# A nanobody on the helix and strand face of a DUF5678 protein

The binder covers a mixed patch of its target, the DUF5678 domain-containing protein from Archaea. Helices supply acidic side chains and a few greasy ones, a strand adds a hydrophobic run broken by a lysine, and nearby loops contribute another lysine. The binder is a nanobody, numbered here sequentially along the chain. Structures and outcomes alike are model predictions, and no experiment has tested them.

Target sequence: MVEQMPMNNEEVKESQDDIKNDQWLKENYIDLITDYPNQWIAVLQQKVIATSISKGQVEKEAKEIAGEKQFSLYFIEPSDIMP

Starting binder sequence: DVQLVESGGGLVQPGGSLRLSCAASGDVSSIKIEGWYRQAPGKQRELVATITSSGKIIYADSVKGRFTISRDNAKNTVYLQMNSLRPEDTAVYYCNALVRDDSDDIFDYWGQGTLVTVSS

Here is the predicted structure of the unmutated complex.
């Protein structure tokens, strides 16, 4: 029921960044579960910019880097290995 | 703009060591993350190690305990000390700087890459 909502340029840009980060995550999933198992990662423009077992800590560290830019948060769970 | 100049790559036997250097110049005060990525043939470029302007460090798990990233702020240089090298560490290693400017725009700057070959 949100198909008719207006979007501004900022919202459109953030949606495209989230889509690109999600696609990047899928393409790199094996490497990510190898390198960051059981951790939160923050992703900005398809690059890992912070990792932590604590969601709050990873958010804090990522905000220091990204400023006002949006970033994506993922929890890397090795049990989600295969497509 | 930021310019990155890499050095230190080469051929080394398994178990050996190399030290990579990345000297940054230009608008270095805007760098938020600096570090190393690598790309082996047929694979995507992957993070090896990064260090933030506040000193926070990320390592890929495959290099933890063997590689050490450090920064000399007086020289604006980031180092990657690579010990106990293995054939699977063979790759082109790229220096990278992530910059956030006064307008909060995010830019990547990359070096040209330096080849590390680990082979008997």

In the starting model, the binder's CDR1 residue Ile33 packed on target Ile49 and Ile65. From CDR2, Ile58 covered target Tyr36, Ile49, Ala50 and Thr51, while Lys56 paired with target Glu61. CDR3 supplied most of the rest: Arg100 hydrogen-bonded to the backbone of target Glu64 and Ile65, Asp105 formed a salt bridge with target Lys69, and Ile106 packed on target Leu44 and Gln45. This design was the first reference.

## CDR3 and CDR2 across the strand and helix

The first candidate carried Tyr59Arg, Leu98Tyr and Asp104Tyr. In the reference, Tyr59 only grazed target Tyr36, Leu98 packed on target Lys47, and Asp104 sat near target Glu68, a like charge. The candidate scored far below the reference, which was kept. The model could not place the altered binder with confidence, so there were no new contacts to read. The larger, more polar Tyr98 may have suited its site poorly.

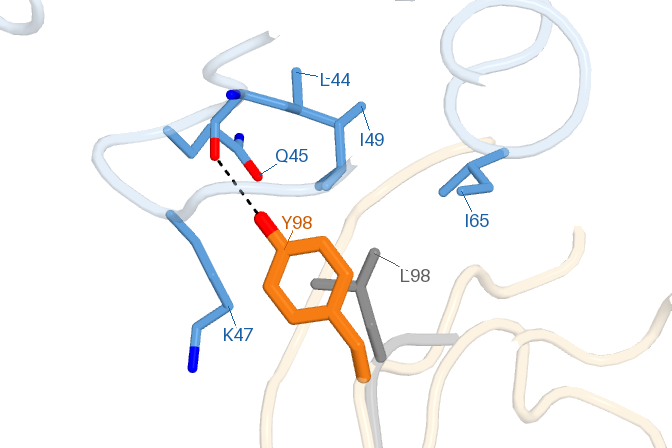
Binder mutation Leu98Tyr, with the old side chain gray, the new one orange and target residues Leu44, Gln45, Lys47, Ile49 and Ile65 blue. These views use one predicted model apiece and draw its polar contacts as dashes; the description keeps to bonds found in a majority of the models.

The next candidate combined Lys32Gln, Lys56Ser and Phe107Asn. Lys32 had made slight contact with target Ile65, Lys56 had packed on and salt-bridged target Glu61, and Phe107 had no lasting contact. Predicted affinity fell sharply, and the reference stood. Again no reliable placement emerged. One plausible contributor is Ser56, which is uncharged and cannot replace the salt bridge to Glu61.

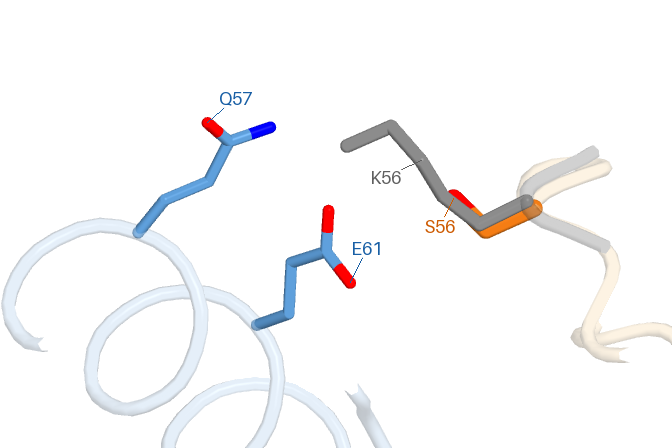
Binder mutation Lys56Ser beside target residues Gln57 and Glu61.

Tyr59His, Arg100Asp and Ile106Glu came next. Tyr59 touched target Tyr36 lightly, Arg100 bonded to the backbone of target Glu64 and Ile65 and packed on Ala66 and Gly67, and Ile106 packed on target Leu44 and Gln45. Computed binding went down by a large margin, leaving the reference unchanged. The binder's position could not be modelled reliably. Glu106 probably fitted badly, since it put a charge where a greasy side chain had packed.

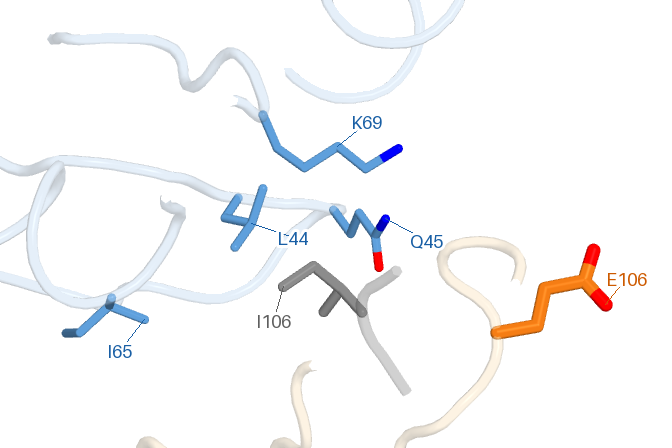
Binder mutation Ile106Glu, laid onto the earlier design's pose, near target residues Leu44, Gln45, Ile65 and Lys69.

## CDR1 and the acidic stretch of CDR3

This candidate carried Ile33Leu, Asp104Asn and Asp105Glu. Ile33 packed on target Ile49 and Ile65, Asp104 lay near the like-charged target Glu68, and Asp105 salt-bridged target Lys69. The set was predicted to strengthen binding, and it became the new reference. Leu33 now packed on Ile49 alone, Asn104 lightly touched Glu68 and Lys69, and Glu105 kept the salt bridge. Removing the negative charge at 104 may have eased repulsion from Glu68, though the three changes were not separated.

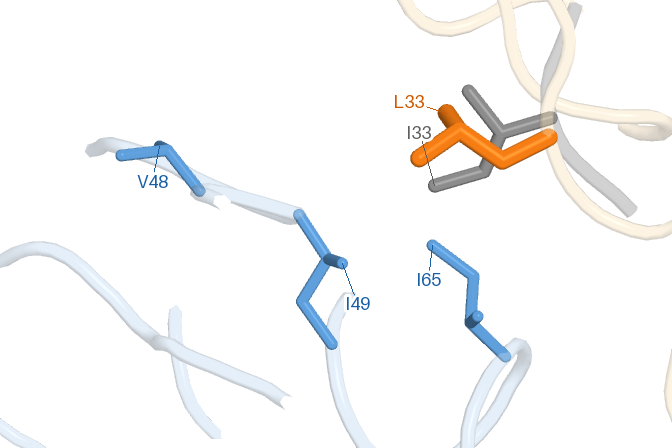
Binder mutation Ile33Leu near target residues Val48, Ile49 and Ile65.

From that reference, a candidate took Lys32Ser and Glu105Trp. Lys32 had packed on target Ile65, and Glu105 held the salt bridge to target Lys69. It scored far below the reference, which was retained, and the model gave no trustworthy placement. Trp105 has no negative charge to offer Lys69, a likely part of the problem.

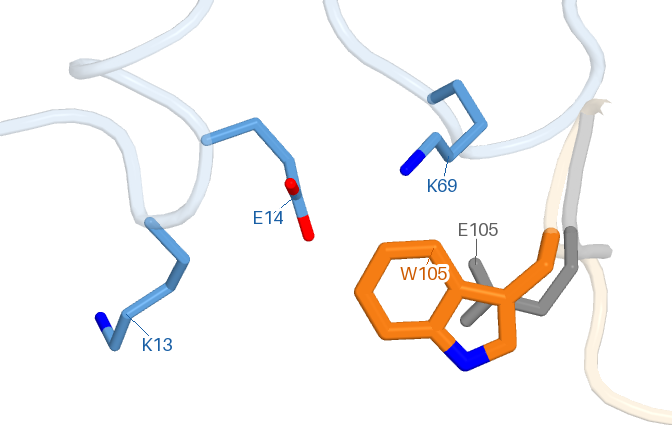
Binder mutation Glu105Trp near target residues Lys13, Glu14 and Lys69.

Another candidate joined Lys56Ser, Ile58Thr and Glu105Asp. Lys56 had packed on target Glu61, Ile58 on target Tyr36, Ile49 and Ala50, and Glu105 had bridged to target Lys69. Predicted affinity dropped steeply, so the reference did not move. No dependable pose was available to show what replaced those contacts. Thr58 is smaller and more polar than isoleucine, which may have cost hydrophobic packing.

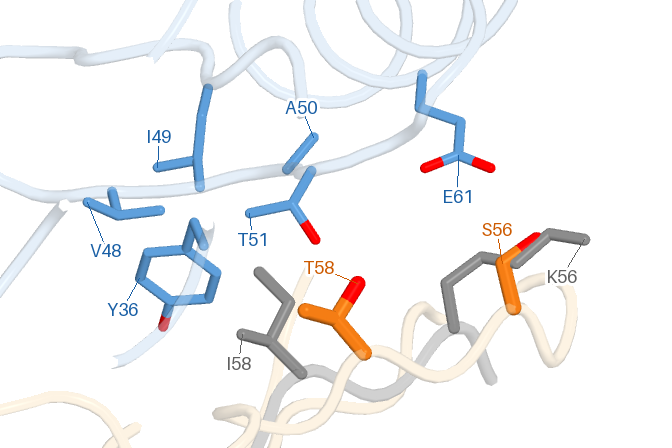
Binder mutations Ile58Thr and Lys56Ser with target residues Tyr36, Val48, Ile49, Ala50, Thr51 and Glu61.

## Lys47 on the strand and the backbone of Glu64 and Ile65

Tyr59Ile, Leu98Ala and Arg100Trp were made together. Tyr59 barely met target Tyr36, Leu98 made light contact with target Leu44, Lys47 and Ile65, and Arg100 held its backbone hydrogen bonds and packed on Ala66 and Gly67. The candidate was predicted to weaken binding, and the reference stayed. Ile59 still grazed Tyr36 and Ala98 packed on Lys47. Trp100 packed on Leu44, Ile65 and Lys69 and kept a hydrogen bond to the backbone of Ile65, but the one to Glu64 was gone, as was the salt bridge from Glu105 to Lys69. Those polar losses may have outweighed the added aromatic packing.

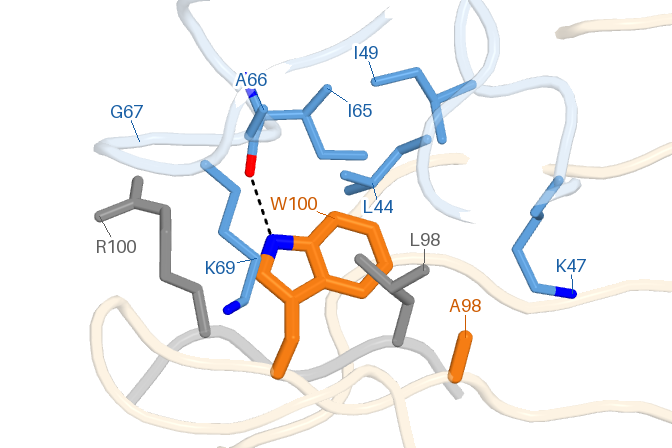
Binder mutations Arg100Trp and Leu98Ala with target residues Leu44, Lys47, Ile49, Ile65, Ala66, Gly67 and Lys69.

The following candidate had Ile106Val and Asp108Glu. Ile106 packed on target Leu44 and Gln45, and Asp108 lightly touched target Lys47. Computed binding went down, and the reference was kept. Yet Val106 packed on Leu44, Gln45 and Lys69, and Glu108 gained a salt bridge with Lys47. Ile58 lost its packing on Ile49, but the contacts as a whole do not clearly explain the decline.

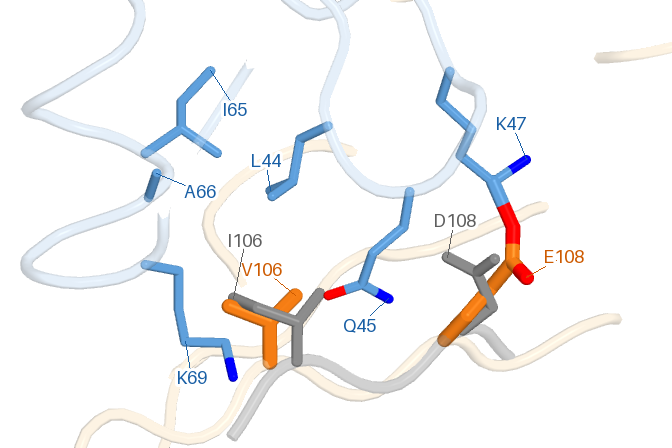
Binder mutations Ile106Val and Asp108Glu with target residues Leu44, Gln45, Lys47, Ile65, Ala66 and Lys69.

Thr52Ser, Asn96Asp and Phe107Tyr formed the next set. Thr52 brushed target Ile65, Asn96 hydrogen-bonded to target Lys47, and Phe107 had no steady contact. Predicted affinity increased, making this candidate the new reference. Asp96 formed a salt bridge with Lys47, while positions 52 and 107 behaved as before. An acid facing a lysine is a sensible reason for the gain, but the other two mutations cannot be excluded.

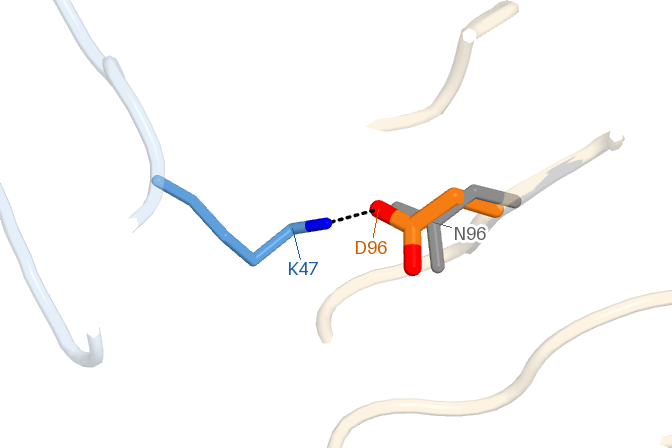
Binder mutation Asn96Asp opposite target residue Lys47.

Arg100Leu, Asn104Asp and Glu105Asp followed. Arg100 still bonded to the backbone of target Glu64 and Ile65, Asn104 packed on target Glu68, and Glu105 bridged to target Lys69. This candidate scored below the reference, which held. Leu100 kept only slight contact with Ile65, Ala66 and Gly67. Asp104 sat near like-charged Glu68, though its backbone hydrogen-bonded to Lys69, and Asp105 preserved the salt bridge. Loss of arginine's hydrogen bonds is one likely cause.

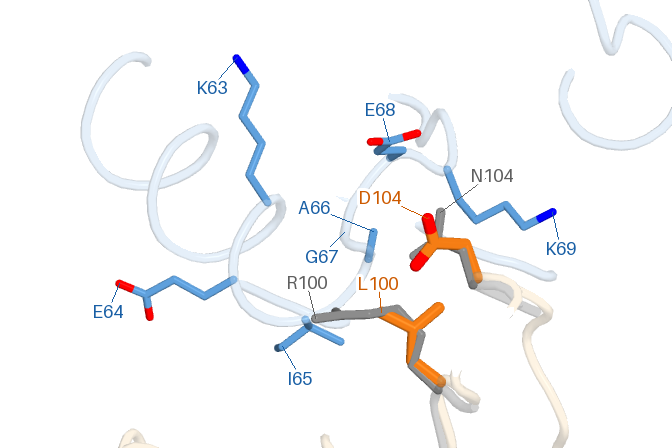
Binder mutations Arg100Leu and Asn104Asp with target residues Lys63, Glu64, Ile65, Ala66, Gly67, Glu68 and Lys69.

## CDR2 near the helix acids, and Ile106

One candidate brought Leu33Val, Lys56Tyr and Ile106Thr. Leu33 packed on target Ile49 and Ile65, Lys56 on target Glu61, and Ile106 on target Leu44 and Gln45. Predicted affinity fell far, and the reference remained. Val33 kept only Ile65. Tyr56 packed on Ala50 and Glu61, with a hydrogen bond to the backbone of Thr51, while Thr106 exchanged its packing for a hydrogen bond to Gln45. The smaller side chains at 33 and 106 probably gave up hydrophobic cover.

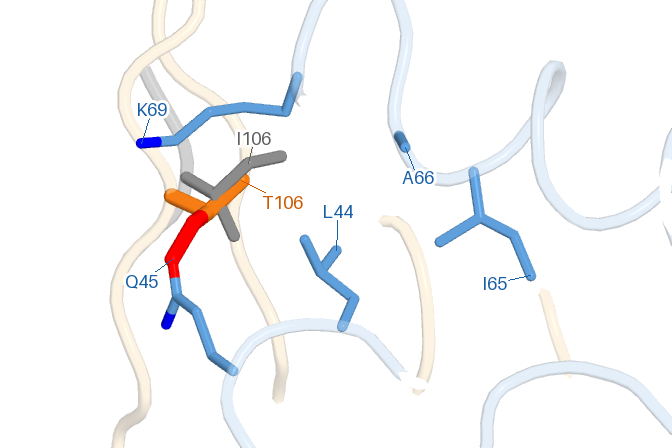
Binder mutation Ile106Thr, made alongside Leu33Val and Lys56Tyr, with target residues Leu44, Gln45, Ile65, Ala66 and Lys69.

Ile106Thr also appeared with Ser54His. Ser54 had hydrogen-bonded to target Glu64, and Ile106 had packed on target Leu44 and Gln45. This pair, too, was predicted to weaken binding greatly, so the reference was unchanged. His54 packed on Glu64 without the hydrogen bond. Thr106 bonded to Gln45 and packed on Lys69, but lost Leu44. Threonine's polarity may again have suited that greasy contact poorly.

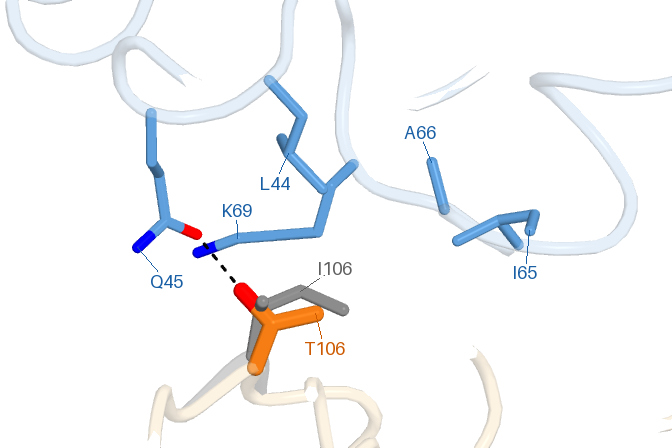
Binder mutation Ile106Thr, made alongside Ser54His, with target residues Leu44, Gln45, Ile65, Ala66 and Lys69.

Ser54Tyr, Leu98Met and Arg100Asp were then combined. Ser54 hydrogen-bonded to target Glu64, Leu98 packed on target Lys47, and Arg100 made its usual backbone bonds. Computed binding went down heavily, and the reference persisted. Tyr54 packed on Glu64, and Met98 reached Leu44, Lys47 and Ile49. Asp100 salt-bridged Lys69, but Glu105 lost its own bridge there. Reversing the charge at 100 likely traded away more than it gained.

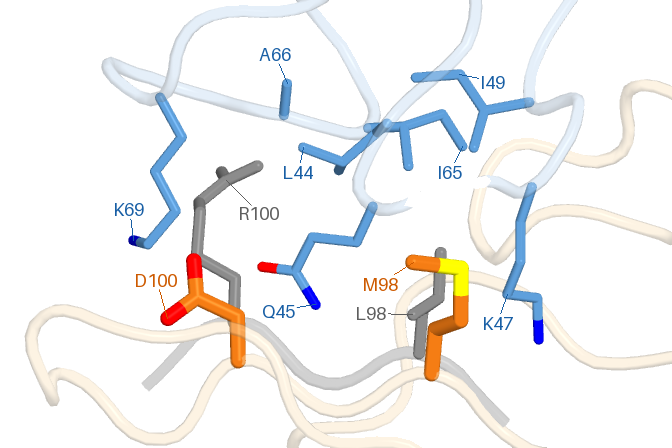
Binder mutations Leu98Met and Arg100Asp with target residues Leu44, Gln45, Lys47, Ile49, Ile65, Ala66 and Lys69.

A further candidate had Lys32Ile, Leu98Ile and Asp108Asn. Lys32 packed on target Ile65, Leu98 on target Lys47, and Asp108 both packed on and salt-bridged Lys47. It scored far below the reference, which was kept, and its pose was too uncertain to interpret. Asn108 lacks the charge needed for the salt bridge, a possible contributor.

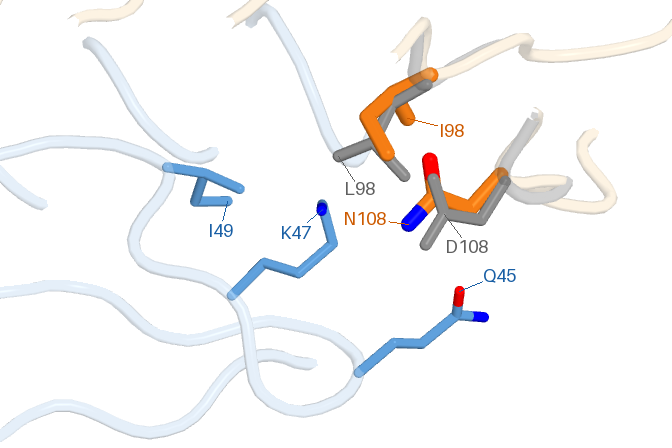
Binder mutations Leu98Ile and Asp108Asn, laid onto the earlier design's pose, with target residues Gln45, Lys47 and Ile49.

## CDR2 and CDR3 at the margins of the contact

Tyr59Trp and Ser103Tyr were tested together. Tyr59 made only slight contact with target Tyr36, and Ser103 had no steady partner. Predicted affinity rose, and this candidate became the reference. Trp59 still only skimmed Tyr36 and Tyr103 found no lasting contact. Ile58 gained packing on Val48, but other framework contacts disappeared, so the contacts do not explain the improvement.

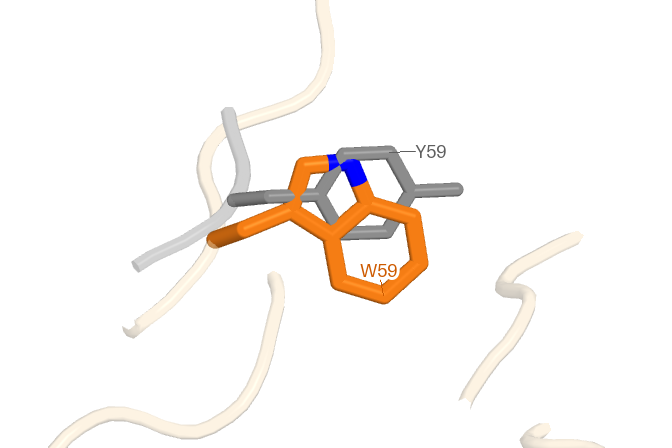
Binder mutation Tyr59Trp, with no target residue close enough to be drawn.

Lys32Trp, Arg100Tyr and Ile106His came next. Lys32 packed on target Ile65, Arg100 bonded to the backbone of target Glu64 and Ile65, and Ile106 packed on target Leu44, Gln45 and Lys69. The candidate was predicted to bind far more weakly, and the reference stayed in place. No pose could be trusted. His106 is more polar than isoleucine, which may have disfavored the greasy contact.

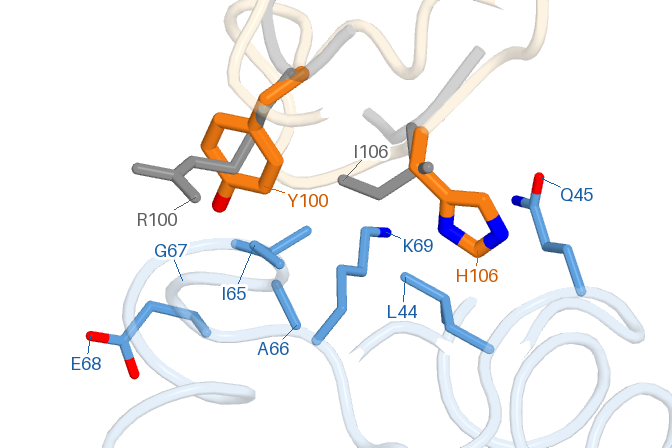
Binder mutations Arg100Tyr and Ile106His, laid onto the earlier design's pose, with target residues Leu44, Gln45, Ile65, Ala66, Gly67, Glu68 and Lys69.

Arg100Gln and Asn104Tyr made up the following candidate. Arg100 had the same backbone bonds and packing on Ala66 and Gly67, while Asn104 touched target Lys69 lightly. Predicted affinity decreased, and the reference was not replaced. Gln100 hydrogen-bonded only to the backbone of Ala66, and Tyr104 still just touched Lys69. The shorter, uncharged Gln100 probably could not stand in for arginine.

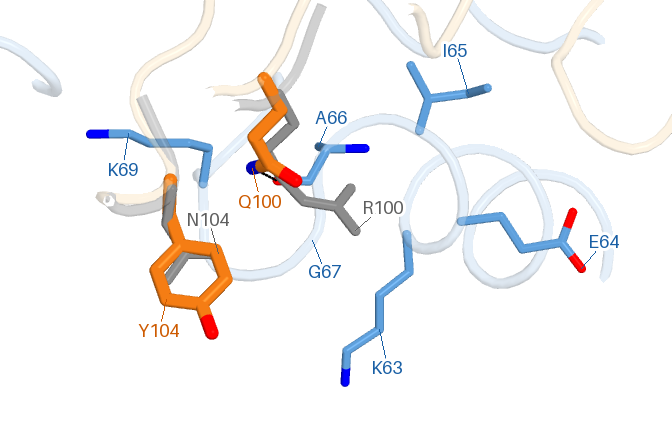
Binder mutations Arg100Gln and Asn104Tyr with target residues Lys63, Glu64, Ile65, Ala66, Gly67 and Lys69.

## What this surface asks of a binder

The overall best was the reference set by Tyr59Trp and Ser103Tyr, which also carried Ile33Leu, Thr52Ser, Asn96Asp, Asp104Asn, Asp105Glu and Phe107Tyr. It scored far above the starting design, with a confidently modelled interface.

Final binder sequence: DVQLVESGGGLVQPGGSLRLSCAASGDVSSIKLEGWYRQAPGKQRELVATISSSGKIIWADSVKGRFTISRDNAKNTVYLQMNSLRPEDTAVYYCDALVRDDYNEIYDYWGQGTLVTVSS

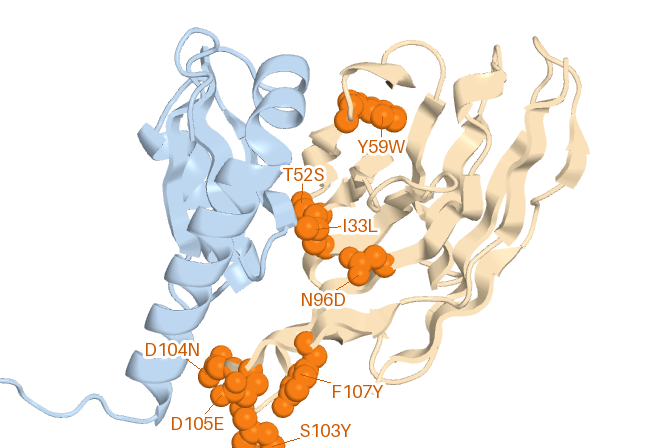
The whole final complex, with the target pale blue, the binder pale orange and the side chains that differ from the start shown as orange spheres.

Every candidate changed at least two residues, so these lessons describe what the predictions favor, not the proven effect of any single mutation. Arg100 is the clearest position to keep: Asp, Trp, Leu, Tyr and Gln all appeared in candidates that scored lower, and none kept both backbone hydrogen bonds in a readable model. At 106, isoleucine is favored against target Leu44 and Gln45. Glu, Thr and His came with large drops, and even Val came with a decline.

Target Lys47 and Lys69 call for acids. Asp96 and Asp108 serve the first, and Glu105 the second; Asp105 can also form the salt bridge, but the predictions lean toward Glu. Near target Glu61, Lys56 is the favored choice, as sets with Ser or Tyr there fell sharply. Small Ser54 suits target Glu64 better than His or Tyr did in their sets.

Greasy side chains belong at 33, 58 and 98, where Leu, Ile and Leu are the current choices. Lys32 is also worth holding, since Gln, Ser, Ile and Trp all arrived in much weaker candidates. Asn104 avoids placing a negative charge beside target Glu68. Trp59 and Tyr103 came with a gain that the contacts leave unexplained, so they are reasonable to keep but poor grounds for a rule. Above all, the predictions argue against acids at 100 or 106, and against giving up the charges that meet Lys47, Glu61 and Lys69.